# Fitting a nanobody to a UPF0033 domain

The surface this nanobody covers runs from the end of a helix through a lysine-rich loop and along a β-strand, taking in parts of the neighbouring strands and loops. It belongs to a UPF0033 domain-containing protein from Eubacteriales, and the sequence used may be just one domain of that protein.

Target sequence: MNRLDCFGDICPIPLLKMQNEIKHLNKGESFQMVVDHSCVIESIKENLKKSTLIYEIDEVLNGVWEITITKV

Starting nanobody: EVQLVESGGGLVQPGGSLTLSCAASGSIFSDLAMAWYRQAPGKKRELVAGISIDDDTEYMDSVKGRFTISRDNAKNSVYLQMNSLRAEDTAVYYCAANSFSPERSLYWGQGTLVTVSS

Co-folded model of the target and the binder:
Amino acid sequence: MNRLDCFGDICPIPLLKMQNEIKHLNKGESFQMVVDHSCVIESIKENLKKSTLIYEIDEVLNGVWEITITKV
Amino acid sequence: EVQLVESGGGLVQPGGSLTLSCAASGSIFSDLAMAWYRQAPGKKRELVAGISIDDDTEYMDSVKGRFTISRDNAKNSVYLQMNSLRAEDTAVYYCAANSFSPERSLYWGQGTLVTVSS
């Protein structure tokens, strides 16, 4: 499973990295993103809102989130 | 907070059909993207089918043409119609929901067992 390191990246950079990774993701595959800005979380939710992609967001440290995205 | 309860699992012969149901409560159901996963004994949980808030659907290739995911917002339910069942479809099937609230992103049901055997 690929892991995108987005530490220190602010909007829109993590969203652009996510969208590029989704283009290369096969059905049933997942990847993770690591982000450290909360605006990124909301941006990702809004971008994925109408898609069939499934996501899980975990705050793994204070102010650090791990996002797992799975393509159906 | 979202609660998901699956039902409809059971024993069925190869070539048979089952309909799984997942009832959701505790959030606005129409704001939930829904999915079915399954976990066969000794295997990783895998995504089977998904349905978006706009009713767009996708399926893993091994079930496409045999399984149909649907939702009924009036009944707060999502369904998985499983046809032409095979032994390899034997698994515990889980309902999952993406919530767009700030507090929690993913919710799981407790699972329902489907056994396909002669």
């Amino acid at each position: 499973m690929n892991r995108l390191d987005c530490f220190g990246d602010i909007c829109p950079i993590p969203l652009l990295k996510m969208q590029n990774e989704i283009k290369h993701l096969n059905k049933g595959e997942s990847f993770q993103m690591v982000v450290d800005h909360s605006c990124v979380i909301e941006s990702i939710k809004e971008n994925l809102k109408k898609s069939t992609l499934i996501y899980e967001i975990d705050e793994v440290l204070n102010g650090v989130w791990e996002i797992t995205i799975t393509k159906v | 907070e979202v609660q998901l309860v699956e039902s409809g699992g059971g024993l069925v012969q190869p070539g048979g059909s089952l309909t799984l149901s997942c009832a959701a409560s505790g959030s606005i159901f129409s704001d939930l993207a829904m999915a079915w996963y399954r976990q066969a004994p000794g295997k990783k949980r895998e995504l089977v089918a998904g349905i978006s808030i706009d009713d767009d659907t996708e399926y893993m290739d091994s079930v496409k043409g045999r399984f149909t995911i649907s939702r009924d917002n009036a009944k707060n339910s999502v369904y998985l119609q499983m046809n032409s069942l095979r032994a390899e479809d034997t698994a515990v099937y889980y309902c999952a929901a993406n919530s767009f609230s700030p507090e929690r992103s993913l919710y799981w049901g407790q699972g329902t067992l489907v056994t396909v055997s002669s």

Residues are numbered sequentially along each chain, not by an antibody scheme. All structures and effects on binding described here are computed predictions, not laboratory measurements. Each trial makes one swap in the template, the best binder so far.

## CDR3 and CDR2

Q: Should F100D, in the binder's CDR3, be avoided?

A: No, it boosts predicted binding. The starting design has no reliable placement on the target, and the new aspartate makes no consistent contact, so contacts do not explain the gain. An acid may simply suit this lysine-rich surface better than an aromatic ring does. F100D enters the template.

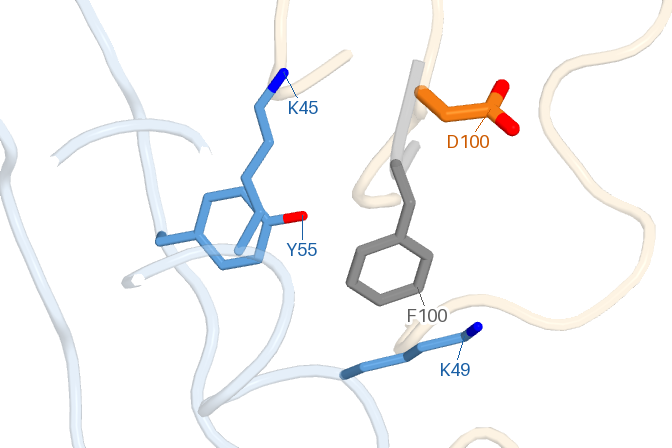
F100D, with the old side chain in gray, the new one in orange and target K45, K49 and Y55 in blue. Only one of the repeated predictions is pictured each time, with dashes for its possible hydrogen bonds; the text counts only contacts that most of the models share.

Q: Following E58L in CDR2, how does the binder compare with the template?

A: It is predicted to bind far worse. The glutamate forms a salt bridge with target K27 and rests against target T52 and V72. Leucine could offer packing but no charge, which may be why the variant cannot be placed with confidence.

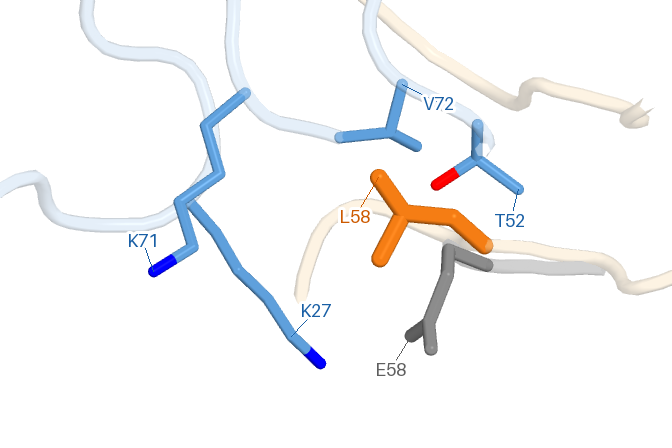
E58L overlaid on the template's pose, with target K27, T52, K71 and V72.

Q: Is binding diminished in the CDR2 variant G50F?

A: Yes, predicted binding is greatly diminished. The glycine only grazes target T52 and V72, and with phenylalanine no dependable binding mode emerges. Light contact need not mean spare room, and the ring probably crowds the interface.

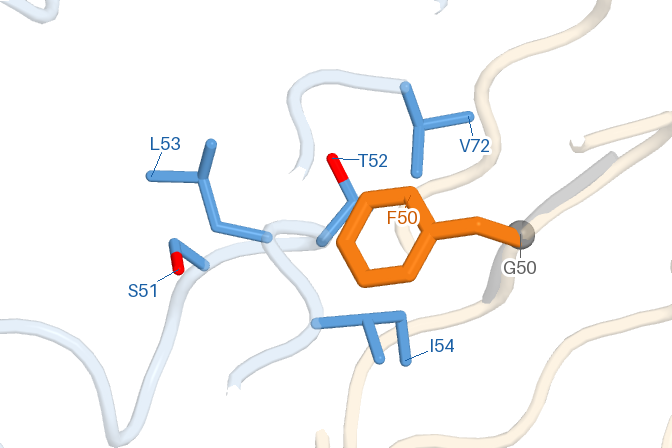
G50F overlaid on the template's pose, with target S51, T52, L53, I54 and V72.

Q: Is binding worse or better with S52A in CDR2?

A: Worse, the model predicts. The serine lies against target S51 and T52, whereas the alanine variant's position is uncertain. The swap removes only a hydroxyl, suggesting that a small polar group suits these polar neighbours.

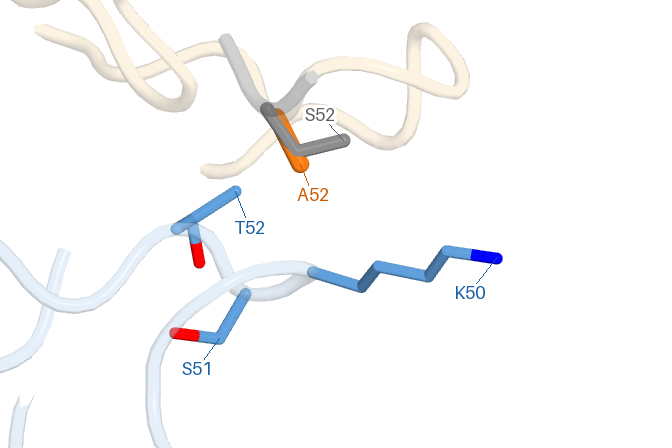
S52A with target K50, S51 and T52.

## Around target I54

Q: Would you expect L106H in CDR3 to destabilise the complex?

A: Yes, the modelled complex is strongly destabilised. The leucine packs against target I54 and E56, whose side chains share one face of the strand. Histidine leaves no convincing pose, perhaps because its flat, polar ring covers the isoleucine poorly.

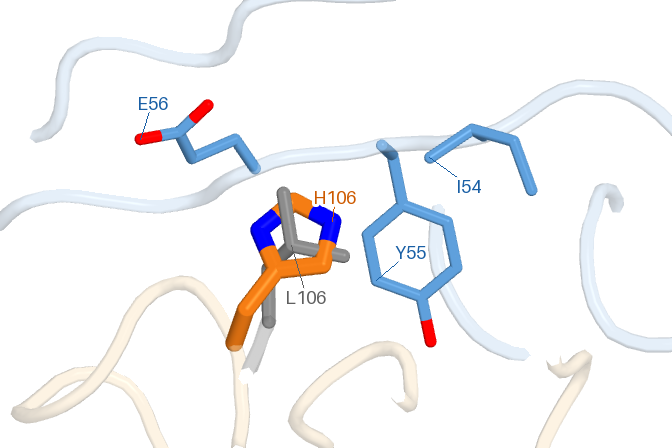
L106H with target I54, Y55 and E56.

Q: Should M34S in CDR1 be avoided?

A: No, it improves predicted binding. Methionine and serine both just brush target I54, so the contacts offer no explanation. This position usually points into a nanobody's core, where a smaller residue might let CDR1 settle differently. M34S joins F100D in the template.

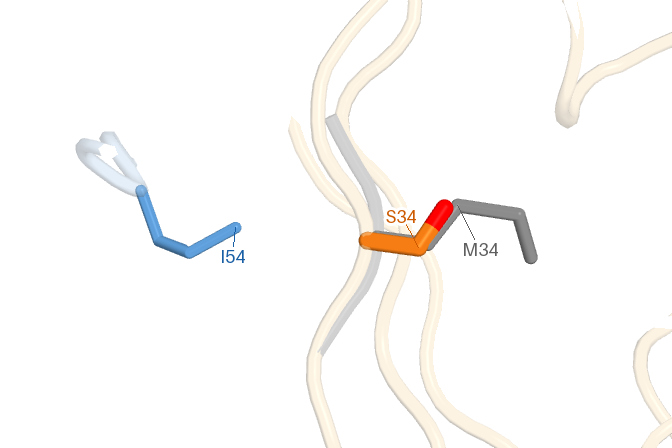
M34S with target I54.

Q: Following L106N in CDR3, how does binding compare with the template's?

A: It is predicted to be far weaker. Asparagine keeps the packing against target E56 and hydrogen-bonds to the backbone of target Y55, but gives up target I54. Elsewhere, gains include a salt bridge from binder R45 to target E56, while binder L32, A33 and M60 lose their packing on target K49, T52 and K27, respectively. New polar bonds apparently cannot make up for leucine's hydrophobic fit.

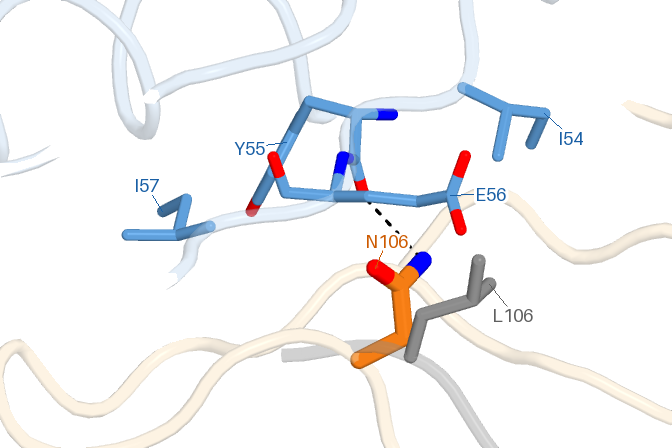
L106N with target I54, Y55, E56 and I57.

## The target's helix end and adjoining loop

Q: Is binding diminished in the CDR2 variant I53E?

A: Yes, sharply, according to the prediction. The isoleucine leans on target K50, and glutamate leaves the binder without a trustworthy placement. Although an acid can pair with lysine's charged tip, this position may depend on its long hydrocarbon stem.

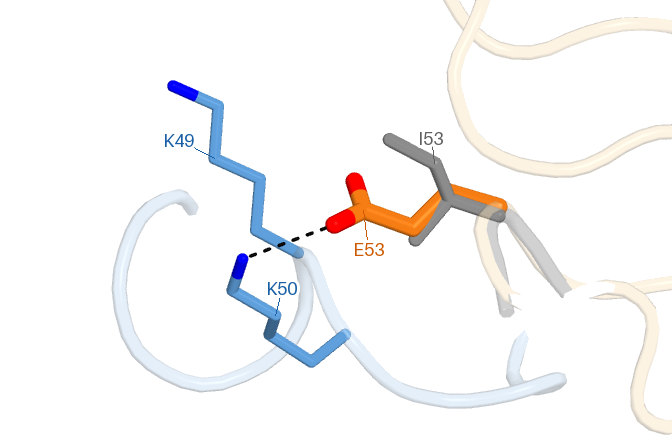
I53E with target K49 and K50.

Q: Is binding worse or better with L32I in CDR1?

A: Far worse, as modelled. The leucine rests on target K49, but its isomer yields no reliable complex. Isoleucine branches right beside the backbone, where the binder's loop may not tolerate bulk.

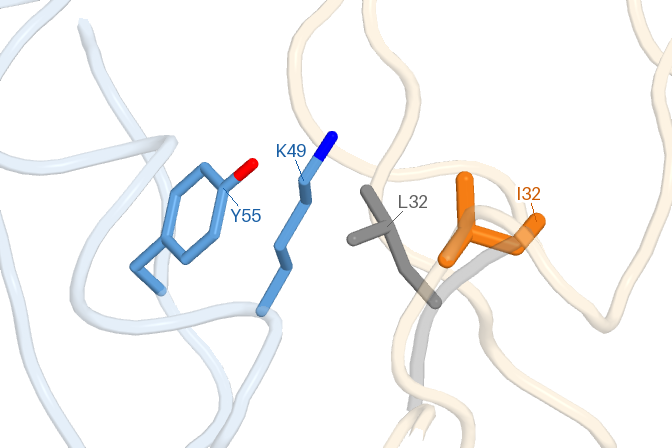
L32I with target K49 and Y55.

Q: Would you expect A33G in CDR1 to destabilise the complex?

A: Yes, the complex is predicted to be less stable. Alanine sits against target T52, while glycine only skims target S51 and I54. Even a single methyl group seems to supply useful packing.

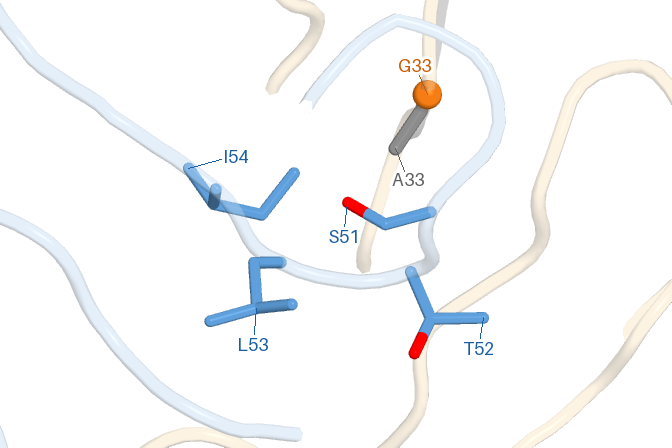
A33G with target S51, T52, L53 and I54.

Q: Should A33N, at the same position, be avoided?

A: Yes, predicted binding drops. Asparagine trades packing on target T52 for packing on K49 and hydrogen bonds to the target backbone at L48, S51 and L53. Its neighbours rearrange too: binder D100 gains a salt bridge to target K49, binder L32 loses that lysine, and binder I53 moves to it from target K50. Alanine's compact fit may be worth more than the added bonds.

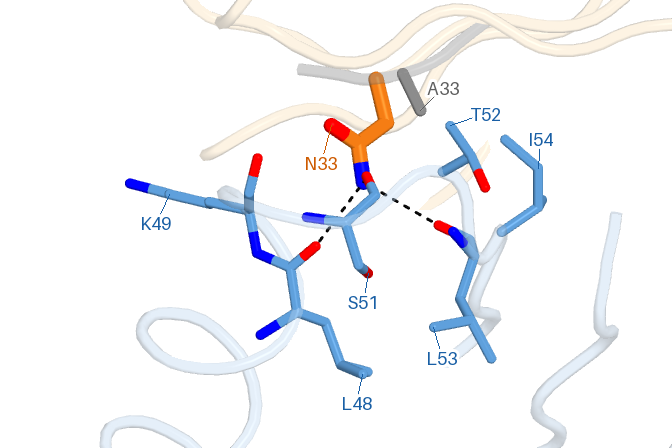
A33N with target L48, K49, S51, T52, L53 and I54.

## CDR3 along the target's strand

Q: Following S105M, how does the binder compare with the template?

A: It is expected to bind far worse. The serine nestles against target Y55 and I57 and hydrogen-bonds to the latter's backbone. Methionine gives no well-defined pose, plausibly because it adds length and removes the hydroxyl.

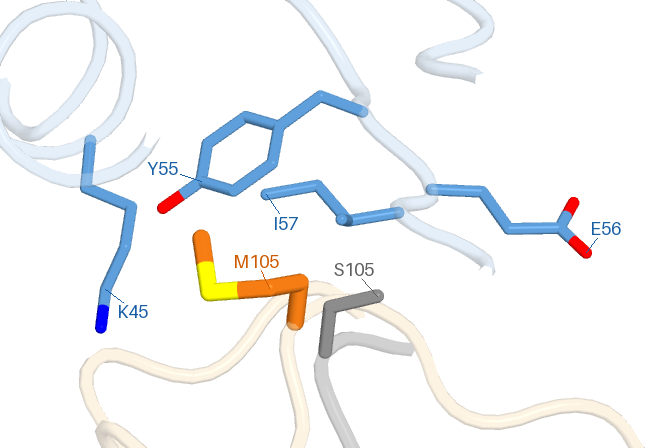
S105M with target K45, Y55, E56 and I57.

Q: Is binding diminished in the L106V variant?

A: Yes, computed binding falls steeply. Where leucine spans target I54 and E56, valine produces no credible arrangement. It is hydrophobic but shorter, so together with histidine and asparagine it suggests that this site needs both reach and a nonpolar surface.

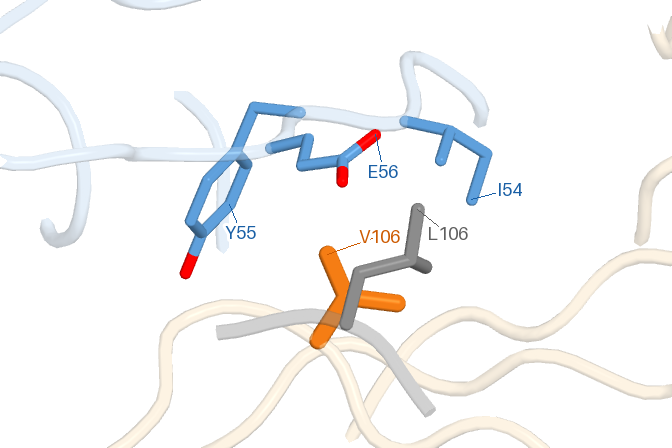
L106V with target I54, Y55 and E56.

Q: Is binding worse or better with N98H?

A: Much worse, by prediction. The asparagine contacts target I54 and Y55 and hydrogen-bonds to the Y55 backbone. With histidine, the binder's placement becomes doubtful. The ring can form hydrogen bonds too, but probably not with the smaller amide's geometry.

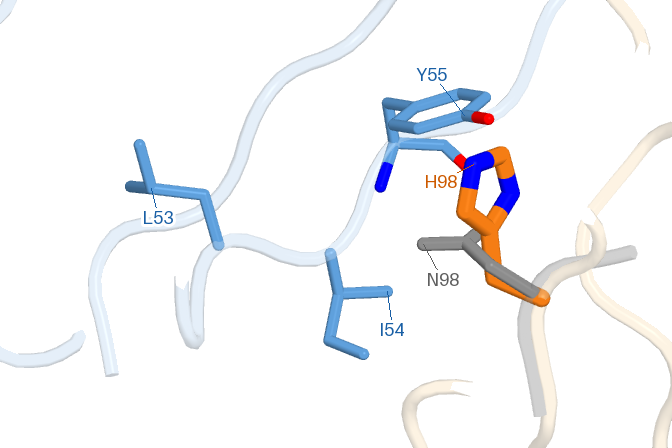
N98H overlaid on the template's pose, with target L53, I54 and Y55.

## The CDR1 and CDR2 face

Q: Would you expect L32G in CDR1 to destabilise the complex?

A: No, the modelled complex is greatly stabilised. Glycine keeps little of leucine's contact with target K49, but other binder residues engage that lysine: D31 through a backbone hydrogen bond, I53 through packing and D100 through a salt bridge. Removing the side chain may give them room or let the loop flex, which also fits the isoleucine result. L32G joins F100D/M34S in the template.

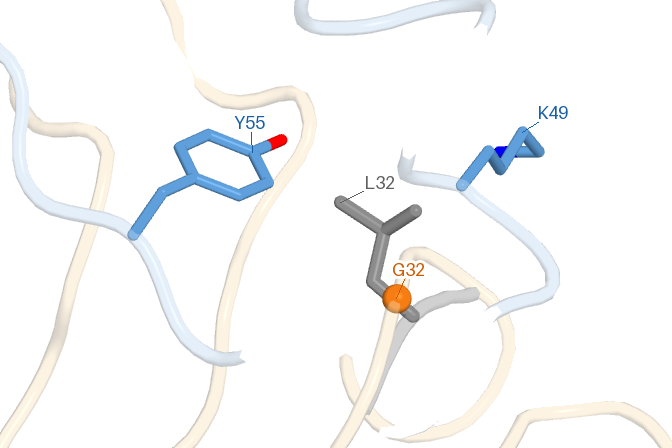
L32G with target K49 and Y55.

Q: Should G50N in CDR2 be avoided?

A: Yes, it lowers predicted binding. Whereas glycine hardly reaches target V72, asparagine packs against target T52 and V72 and bonds to the T52 backbone. Binder E58 also gains a hydrogen bond to that threonine. However, binder D31 loses its bond to target K49, and binder M60 leaves target K27 and G28. As with phenylalanine, added bulk may unseat the binder.

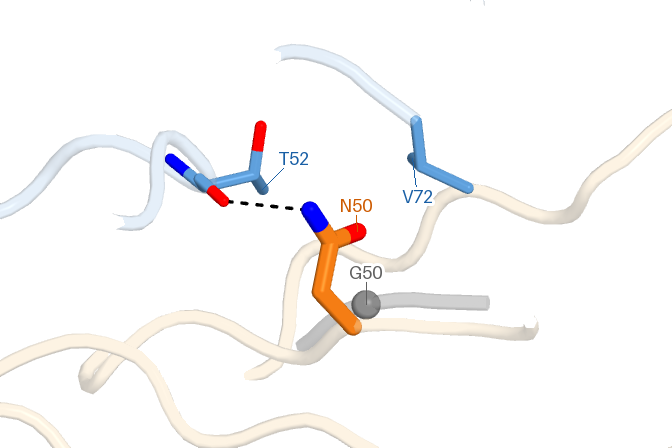
G50N with target T52 and V72.

Q: Following D54W in CDR2, how does binding compare with the template's?

A: It is weaker in the prediction. Tryptophan packs against target K50, which aspartate scarcely meets, but binder I53 loses that lysine and binder D31 loses its bond to target K49. The large ring seems to gain contact at its neighbours' expense.

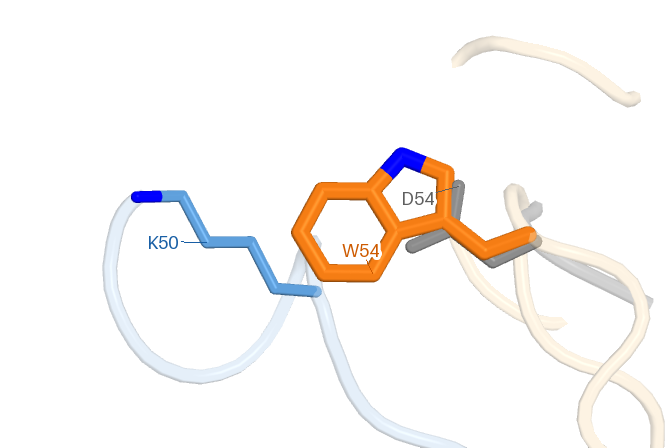
D54W with target K50.

Q: Is binding diminished in the CDR1 variant S34E?

A: Yes, modelled binding is diminished. Both residues make only glancing contact with target I54, yet the bond from binder D31 to target K49 disappears. Since serine also outperforms methionine, a long side chain here may disturb the shape of CDR1.

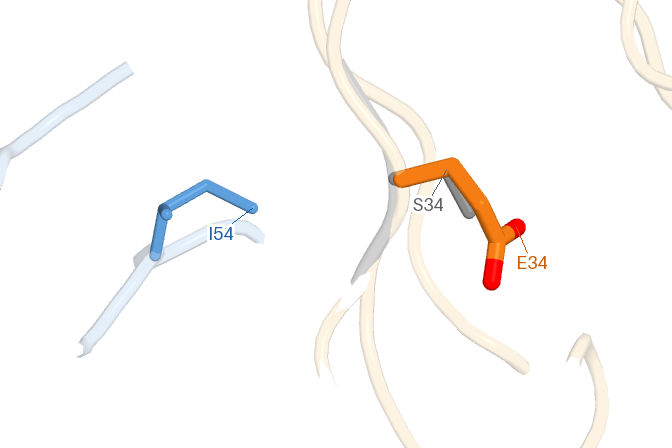
S34E with target I54.

## The whole interface

The best design is L32G/M34S/F100D. It has a confidently modelled interface and is predicted to bind far better than the starting nanobody.

Final sequence: EVQLVESGGGLVQPGGSLTLSCAASGSIFSDGASAWYRQAPGKKRELVAGISIDDDTEYMDSVKGRFTISRDNAKNSVYLQMNSLRAEDTAVYYCAANSDSPERSLYWGQGTLVTVSS

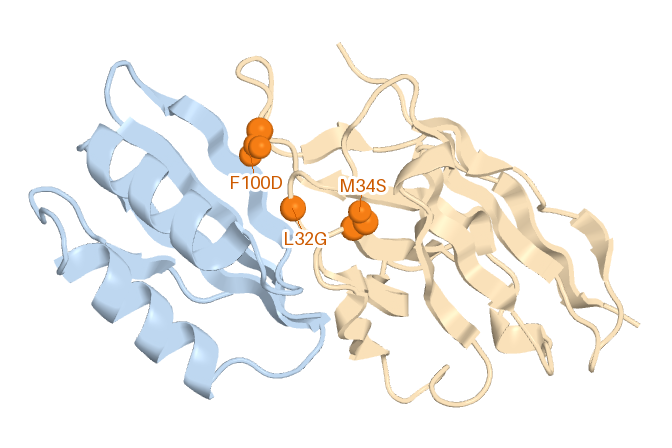
The final complex, with the target in pale blue, the binder in pale orange and L32G/M34S/F100D marked by orange spheres.

Along the target's strand, the predictions favor leucine at binder position 106 to cover target I54 and E56, with compact, polar N98 and S105 in the binder bonding to the target backbone.

Around target K49 and K50, they favor glycine at binder position 32, a hydrophobic isoleucine at 53 and aspartate at 100, along with a backbone hydrogen bond from binder D31. Near target T52 and I54, small binder residues do best: A33, S34, G50 and S52.

Binder E58, against target T52 and V72, is preferred over leucine. Target K27 is held in the final model by binder Y59, M60 and a salt bridge from D61, though no trial tests those positions.

The predictions argue against enlarging the binder's small residues, trimming A33 or S52, shortening L106, or making I53 or L106 polar. They also disfavor swaps that add a local hydrogen bond or contact at the cost of the fit elsewhere.